Sequence changes in an antibody Fv directed at a PqqD family protein

The site on this target, a PqqD family protein from an unclassified Raineyella, mixes two kinds of chemistry. Its helices and loops present hydrophobic side chains and exposed backbone among many acidic groups, so a binder must cover the greasy surface while accommodating nearby charges that are costly to strip of water. All structures and binding outcomes here are computed, not measured.

Target sequence: MRYRWPDRIGHVIEGERVIVALLPDGAPKALDGAGAAIWQLAEDGTAEEIAVELGTAYGVAAEDLLPAVREFCAELVDRGFLETA

Starting Fv: VH: QVQLVQSGAEVKETGESLNISCKVSGNSFTDHWISWVRQMPGNGLEWMGRINLEDSVTNYRPSFQGHVTISADKSTSTAYLQWRSLKASDTAMYYCARRKYEIGRETDELILTSIWGQGTMVTVSS VL: EIVMTQSPLTLPVTPGAPASISCRSSQSLLYYGESPPVDWYLQKPGQSPQLLIYLVSKRASGVPDRFSGSGSGTDFTLKISRVEAEDVGVYYCMQLLGLFDFGQGTRLEIK

Co-folded model of the target and the binder:
Amino acid sequence: MRYRWPDRIGHVIEGERVIVALLPDGAPKALDGAGAAIWQLAEDGTAEEIAVELGTAYGVAAEDLLPAVREFCAELVDRGFLETA
Amino acid sequence: QVQLVQSGAEVKETGESLNISCKVSGNSFTDHWISWVRQMPGNGLEWMGRINLEDSVTNYRPSFQGHVTISADKSTSTAYLQWRSLKASDTAMYYCARRKYEIGRETDELILTSIWGQGTMVTVSS
Amino acid sequence: EIVMTQSPLTLPVTPGAPASISCRSSQSLLYYGESPPVDWYLQKPGQSPQLLIYLVSKRASGVPDRFSGSGSGTDFTLKISRVEAEDVGVYYCMQLLGLFDFGQGTRLEIK
């Protein structure tokens, strides 16, 4: 399963956090830490690709992170901040 | 709340087979890893191997590969540790544990949760 | 396989005093970002182990802030700023690069 950003997503990067919103009227959501990284990596990617990148950043095997990445991406899809391609 | 509930204590003889279990209750999500950890009497903890409950992918410490089999039944959310032929040196406490990364709801930070079963004492007499 | 060597193996401590437990790996655990997957666990008498620290220095949920972890490369340390009676038990470090390797344990005692 490959993720992408919705066409009407807006975002602002503030240091290590990202604020996302569905334009024009969606309520903003702040993403921090690993959540911000996952959303940014999901612009065009699979959970497996995201887990590899996140694992490199944290010094953790991708296979140990993959369940967490899948769960978080599914939550973002449910809330409209990601789409499946 | 998630719990790992292990099968009861076992008293066996050398050469017998054994299957002990670890049931995950309180959560239906199965895409996670369950480890088995041995603690021999008076000794420390020793990781034996792990299994992902969703797809049954397993990893073994090489010294245990071939001596034990780790398996799972995802329909019951249960992991198993199995011996075909017990040795006296298999006398130990056996724990299962779930070590799982999550993205925290409030902070979006990567957090680790670790839940352990109560242990299964296995005594093997010669 | 990575050998994790703990010292001391037994640590008697006066109540309220600080405690420090060392864990040394046989190979460098340096990784990208310098927070390798090193855990600390406590096994209280008659209980299953419980997680205290992960990724070298992060406290698990519900762990008091008197517990802290630090280290890099081959050297990792668990500190307890003020030991309490409930802290009695065996402390294990564990590294998680490749295989999962526990240290041999440090038994903390109140004297």
């Amino acid at each position: 399963m490959r993720y992408r950003w919705p066409d009407r997503i807006g975002h602002v990067i503030e240091g290590e956090r990202v604020i996302v919103a569905l334009l024009p009227d969606g309520a903003p959501k702040a993403l921090d830490g690993a959540g911000a990284a996952i959303w940014q990596l999901a612009e065009d990617g699979t959970a497996e690709e995201i887990a590899v990148e996140l694992g490199t950043a944290y010094g953790v095997a991708a296979e140990d992170l993959l369940p967490a990445v899948r769960e978080f991406c599914a939550e973002l899809v449910d809330r409209g901040f990601l789409e499946t391609a | 709340q998630v719990q790992l509930v292990q099968s009861g204590a076992e008293v066996k003889e050398t050469g017998e087979s054994l299957n002990i279990s670890c049931k995950v209750s309180g959560n239906s999500f199965t895409d996670h890893w369950i480890s088995w950890v041995r603690q021999m009497p008076g000794n420390g903890l020793e990781w034996m191997g792990r299994i992902n409950l969703e797809d049954s992918v397993t990893n073994y410490r090489p010294s245990f590969q071939g001596h034990v089999t780790i398996s799972a039944d995802k329909s019951t959310s249960t992991a198993y540790l199995q011996w075909r032929s017990l040795k006296a040196s298999d006398t130990a406490m056996y724990y299962c544990a779930r070590r799982k990364y999550e993205i925290g709801r409030e902070t979006d930070e990567l957090i680790l949760t670790s839940i352990w079963g109560q242990g299964t004492m296995v005594t093997v007499s010669s | 396989e990575i050998v994790m060597t703990q010292s001391p193996l037994t640590l008697p401590v006066t109540p309220g005093a600080p405690a420090s437990i060392s864990c040394r790996s046989s190979q460098s655990l340096l990784y990208y970002g310098e927070s390798p997957p090193v855990d600390w666990y406590l096994q209280k008498p008659g209980q299953s182990p419980q997680l205290l620290i992960y990724l070298v220095s992060k406290r698990a949920s519900g762990v008091p802030d008197r517990f802290s972890g630090s280290g890099s490369g081959t050297d990792f340390t668990l500190k307890i700023s003020r030991v309490e009676a409930e802290d009695v038990g065996v402390y294990y470090c564990m590294q998680l690069l490749g295989l999962f390797d526990f240290g041999q344990g440090t038994r903390l005692e109140i004297k």

Heavy and light chain residues carry the prefixes H: and L:, and target residues carry none. Numbering runs sequentially along each chain. Each mutant is compared with the parent sequence, the best design at that point.

1. Against the target, H:Glu102Thr makes for a binder predicted to be about as good as the parent sequence, and is not kept. In CDR-H3, the glutamate only grazes Ala68, and threonine grazes Ala68 and Glu71. Removing this peripheral charge appears to matter little in the starting design.

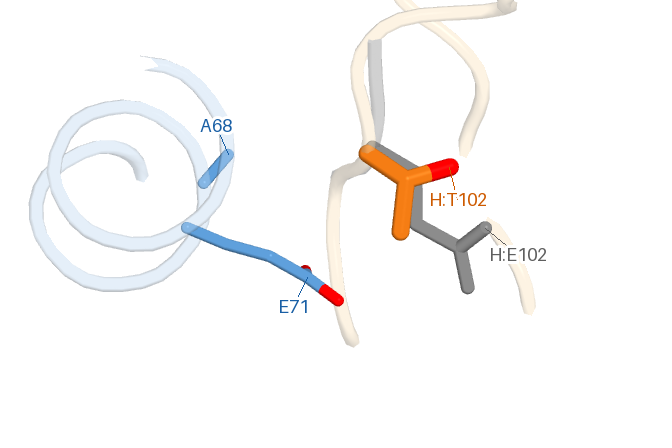
H:Glu102Thr beside Ala68 and Glu71, with the old side chain gray, the new one orange and target residues blue. The close-ups each come from a single predicted structure, whose polar contacts are dashed; some don't hold up in repeat predictions, and the text doesn't count them.

2. The L:Tyr31Phe, L:Tyr32Ser mutant, set against the parent sequence, is computed to be a roughly equivalent binder and is set aside. In CDR-L1, L:Phe31 loses the tyrosine's contact with Gly59, while L:Ser32 trades packing on Thr56 for a hydrogen bond to its backbone. These effects may be small or may cancel.

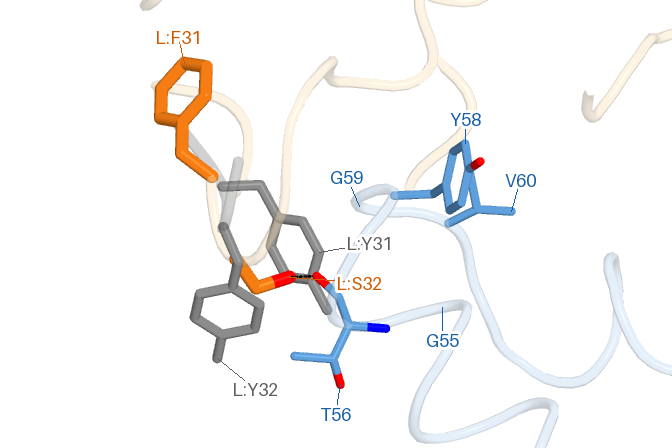
L:Tyr31Phe and L:Tyr32Ser near Thr56, Tyr58 and Gly59.

3. In the H:Tyr101Phe mutant, predicted recognition of the target is about equal to that of the parent sequence, which stands. Both CDR-H3 rings rest against Val60, Asp64 and Leu65. The ring therefore seems to supply the useful contact, with little help from the hydroxyl.

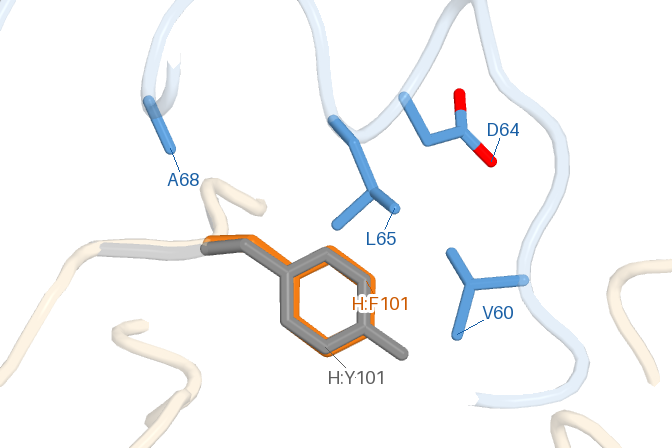
H:Tyr101Phe with Val60, Asp64, Leu65 and Ala68.

4. Following H:Asp31Trp, the modelled complex shows essentially unchanged binding, and aspartate stays. This CDR-H1 residue lies against Pro67 and forms a salt bridge with Arg70, whereas tryptophan simply packs against Arg70. A broad aromatic face can suit an arginine, and may compensate for the lost charge pair.

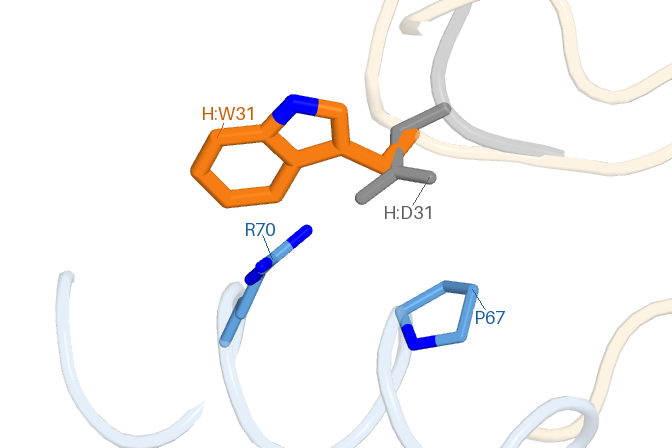
H:Asp31Trp beside Pro67 and Arg70.

5. Predicted binding strength for the H:Trp33Arg, H:Tyr101Met mutant is far lower than for the parent sequence, which is retained. H:Trp33 in CDR-H1 normally hydrogen-bonds to the Glu63 backbone, and H:Tyr101 covers Val60 and Leu65. The mutant has no reliable bound arrangement. Exchanging rigid rings for flexible chains plausibly loosens the fit, although neither change can be blamed alone.

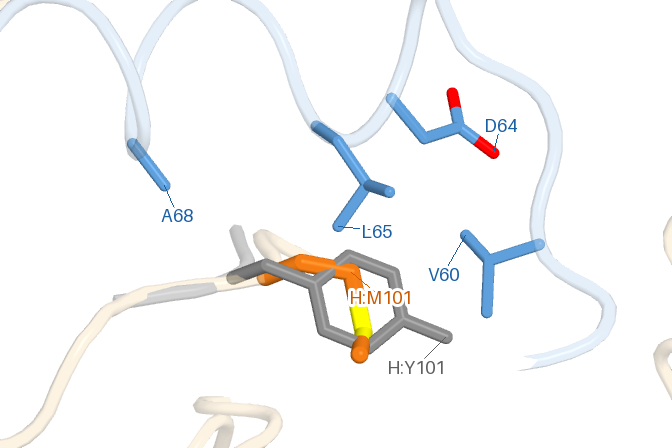
H:Tyr101Met with Val60, Asp64, Leu65 and Ala68.

6. Together, H:Arg50Tyr, H:Ile103Phe, H:Glu109Ser and L:Ser35Leu make for a much worse binder in the prediction, and are discarded. No convincing complex emerges. In the parent sequence, H:Arg50 of CDR-H2 pairs with Glu63 and Asp64, and H:Ile103 of CDR-H3 sits against Ile38 and Phe72; the other two residues only skim the target. Tyrosine cannot replace the positive charge, and phenylalanine may crowd the hydrophobic patch, but these possibilities are not separated.

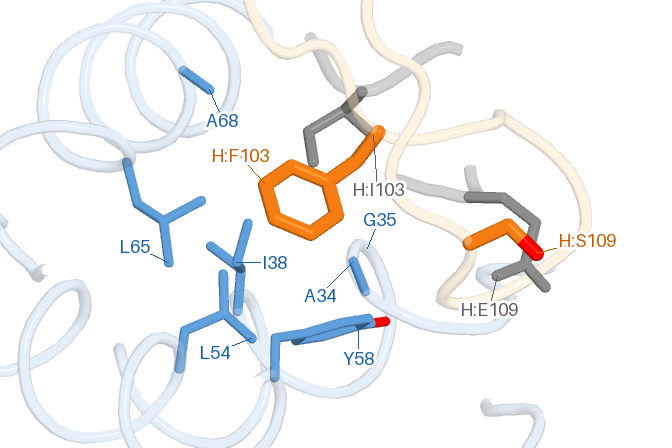
H:Ile103Phe and H:Glu109Ser, laid onto the parent pose, near Ala34, Ile38, Tyr58 and Leu65.

7. The mutant carrying H:Asp31Val, H:Tyr101Val, H:Ile103Met and L:Tyr31Gln is expected to be a far weaker binder than the parent sequence, and is dropped. Its placement on the target is uncertain. The original residues meet Arg70, the Val60 patch, the Ile38 patch and Gly59, respectively. Since H:31 and L:31 tolerated earlier changes, suspicion falls on CDR-H3, particularly the lost ring at H:101, though no single cause is established.

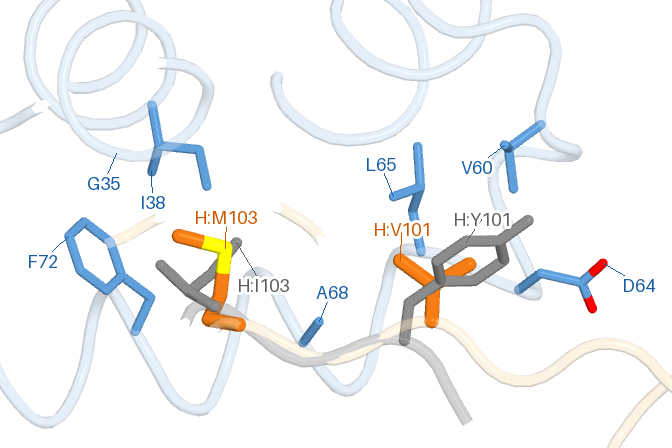
H:Ile103Met and H:Tyr101Val with Ile38, Val60, Leu65 and Phe72.

8. With H:Trp33Phe, H:Ile103Val, H:Asp108Asn and L:Ser35Gly, computed recognition is poorer than for the parent sequence, which remains in place. The bound geometry is again unresolved. Phenylalanine lacks the indole NH available to the Glu63 backbone, and valine has less reach toward Ile38 and Phe72. Asparagine removes a negative charge beside Asp32, and glycine replaces a serine that only brushes Tyr58. The combination hides their individual effects.

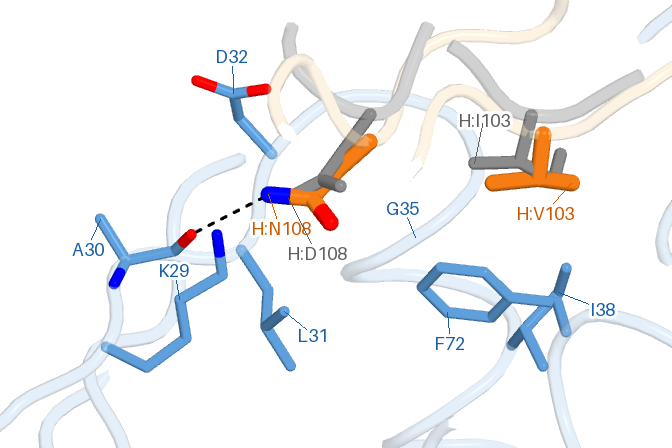
H:Asp108Asn and H:Ile103Val near Asp32, Gly35, Ile38 and Phe72.

9. Following H:Asp108Gly, the complex shows improved predicted binding, and this mutant becomes the parent sequence. The CDR-H3 aspartate touches Asp32 and hydrogen-bonds to its backbone, but also brings two negative charges together. Glycine gives up those contacts while keeping the main-chain hydrogen bonds to Ala34 and Gly35. New hydrogen bonds link the H:Arg105 backbone to Lys29 and the H:Thr107 backbone to that of Asp32. Relief of repulsion and added flexibility probably let the loop settle against the target.

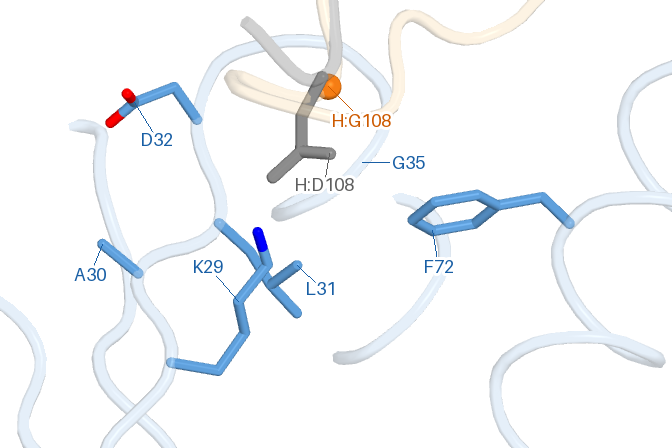
H:Asp108Gly near Lys29, Asp32 and Gly35.

10. Modelled binding strength for H:Glu102Thr, now combined with H:Gly108, is higher than for the parent sequence, and the change is carried forward. As before, threonine grazes Ala68 and Glu71. H:Ile103 gains contact with Ala34, while the new H:Arg105 and H:Thr107 hydrogen bonds disappear, as does that between H:Gly108 and Gly35. These shifts do not clearly explain the gain. Removing an acid near Glu71 may help, but the neutral result in mutant 1 suggests that any benefit depends on the rest of the loop.

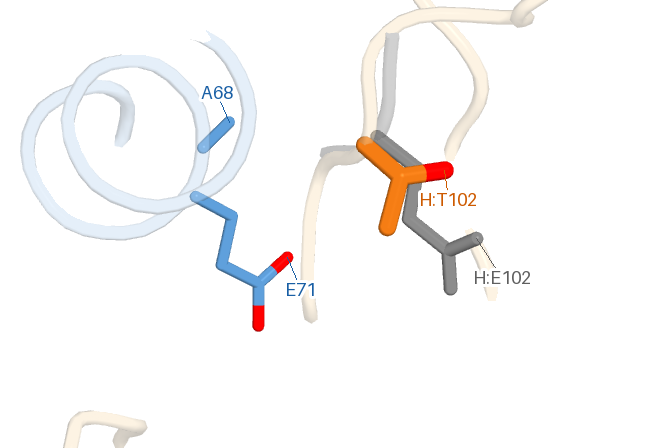
H:Glu102Thr beside Ala68 and Glu71.

11. Against the target, H:Phe29Asp, L:Tyr31Phe, L:Tyr32Pro and L:Leu97Gly make for a better predicted binder, and all enter the parent sequence. The old residues touch Glu71, Gly59, Thr56 and, faintly, Gly59, respectively. None of the replacements holds a persistent target contact, and the salt bridge between H:Lys100 and Glu71 also goes. The contacts cannot account for the improvement, but these peripheral interactions appear dispensable.

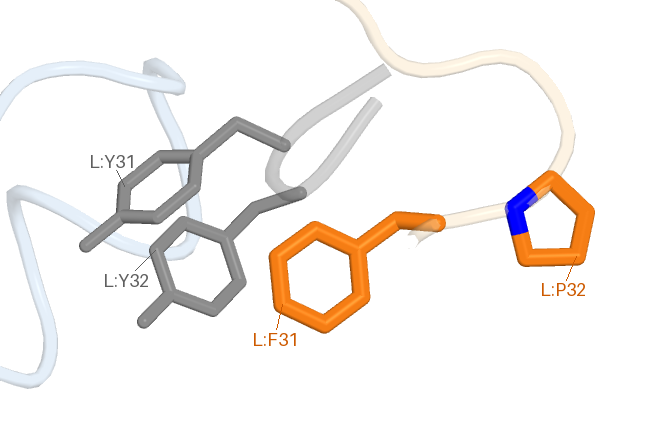
L:Tyr32Pro and L:Tyr31Phe, with the old binder laid onto the new pose and no target residue close enough to draw.

12. The H:Asn52Phe, L:Leu96Ile mutant is computed to be a stronger binder than the parent sequence and replaces it. In CDR-H2, asparagine hardly reaches Pro67, whereas phenylalanine packs against it. In CDR-L3, a glancing contact moves from Asp64 to Val60. Aromatic rings pair well with proline, making H:Phe52 the likelier contributor, although it is not tested alone.

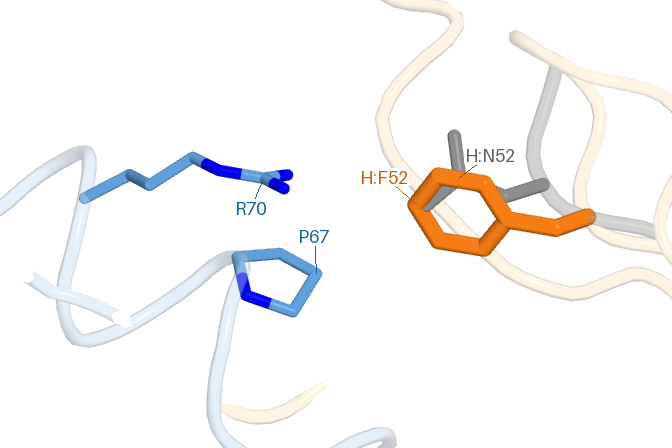
H:Asn52Phe beside Pro67 and Arg70.

13. In the H:Leu110Tyr mutant, predicted recognition is far poorer than in the parent sequence, so leucine stays. This CDR-H3 side chain nestles against Tyr58 and Leu65, and with tyrosine no dependable binding mode is found. The space probably suits a compact aliphatic group better than a longer, rigid ring with a polar tip.

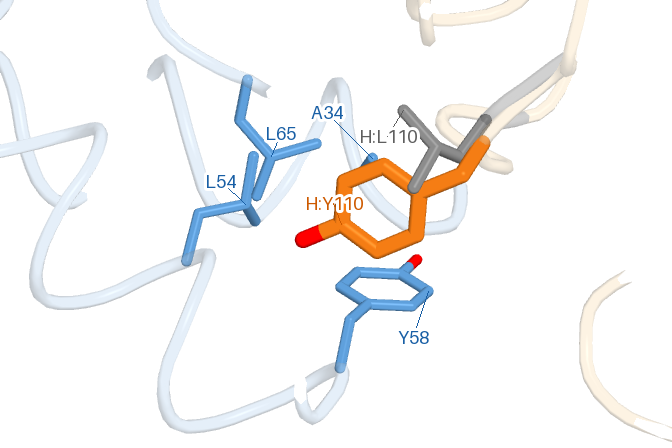
H:Leu110Tyr, laid onto the parent pose, with Ala34, Leu54, Tyr58 and Leu65.

14. Following L:Pro37Ile, the modelled complex shows severely impaired binding, and proline is retained. The CDR-L1 proline lies against Gly59, while the mutant cannot be placed with confidence. Glycine allows close approach to the target backbone, and isoleucine may obstruct that fit or release a loop shape that proline holds.

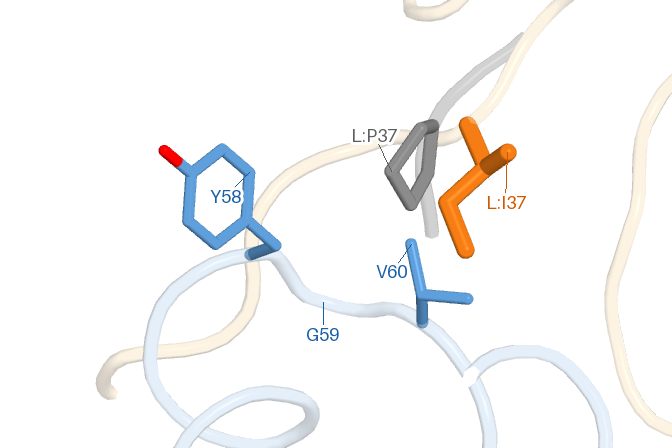
L:Pro37Ile near Tyr58, Gly59 and Val60.

15. Expected binding strength for the H:Val57Ser, H:Glu109Gly, L:Pro36Ser, L:Gly97Asn mutant is far lower than for the parent sequence, and it is not adopted. H:57 and L:97 have no lasting target contact before or after, H:109 still grazes Asp32, and L:36 loses only a faint touch on Gly59. Such small differences do not explain the loss; altered loop conformations are one possibility.

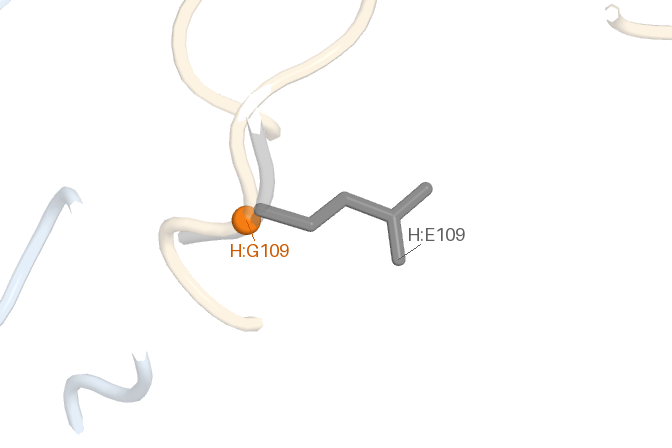
H:Glu109Gly, with no target residue close enough to draw.

The best design is mutant 12, predicted to bind far better than the start, with a confidently modelled interface. It carries H:Phe29Asp, H:Asn52Phe, H:Glu102Thr, H:Asp108Gly, L:Tyr31Phe, L:Tyr32Pro, L:Leu96Ile and L:Leu97Gly.

Final Fv: VH: QVQLVQSGAEVKETGESLNISCKVSGNSDTDHWISWVRQMPGNGLEWMGRIFLEDSVTNYRPSFQGHVTISADKSTSTAYLQWRSLKASDTAMYYCARRKYTIGRETGELILTSIWGQGTMVTVSS VL: EIVMTQSPLTLPVTPGAPASISCRSSQSLLFPGESPPVDWYLQKPGQSPQLLIYLVSKRASGVPDRFSGSGSGTDFTLKISRVEAEDVGVYYCMQIGGLFDFGQGTRLEIK

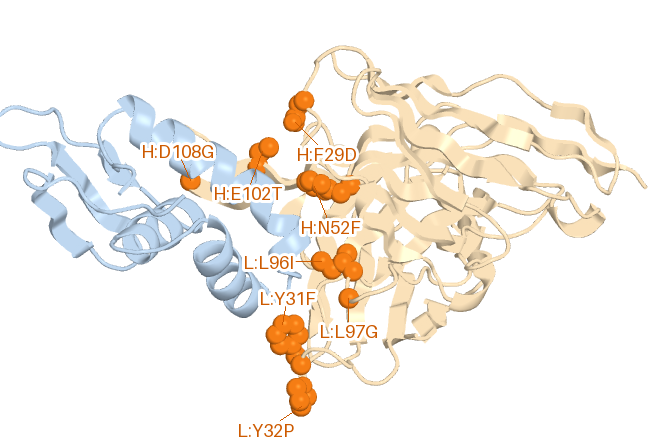
The final complex, with the target pale blue, the binder pale orange and side chains that differ from the start as orange spheres.

The predictions favor an interface led by CDR-H3, with an aromatic ring at H:101 over Val60 and Leu65, isoleucine at H:103 against Ile38, Ala68 and Phe72, and leucine at H:110 against Tyr58 and Leu65. Glycine suits H:108, and threonine then suits H:102. In the final model, the H:107 and H:108 main chain hydrogen-bonds to that of Asp32, Ala34 and Gly35.

Around this core, H:Arg50 pairs with Glu63 and Asp64, H:Arg105 pairs with Glu75, and H:Trp33 bonds to the Glu63 backbone. H:Phe52 covers Pro67, L:Pro37 meets Gly59, and Arg70 accepts either aspartate or tryptophan at H:31. The case for H:Trp33, H:Arg50, H:Phe52 and H:Ile103 rests on contacts and combined changes, and that for H:Arg105 on contacts alone. The predictions argue against an acid at H:108 beside Asp32, tyrosine at H:110 and isoleucine at L:37 and, less certainly, against losing the ring at H:101.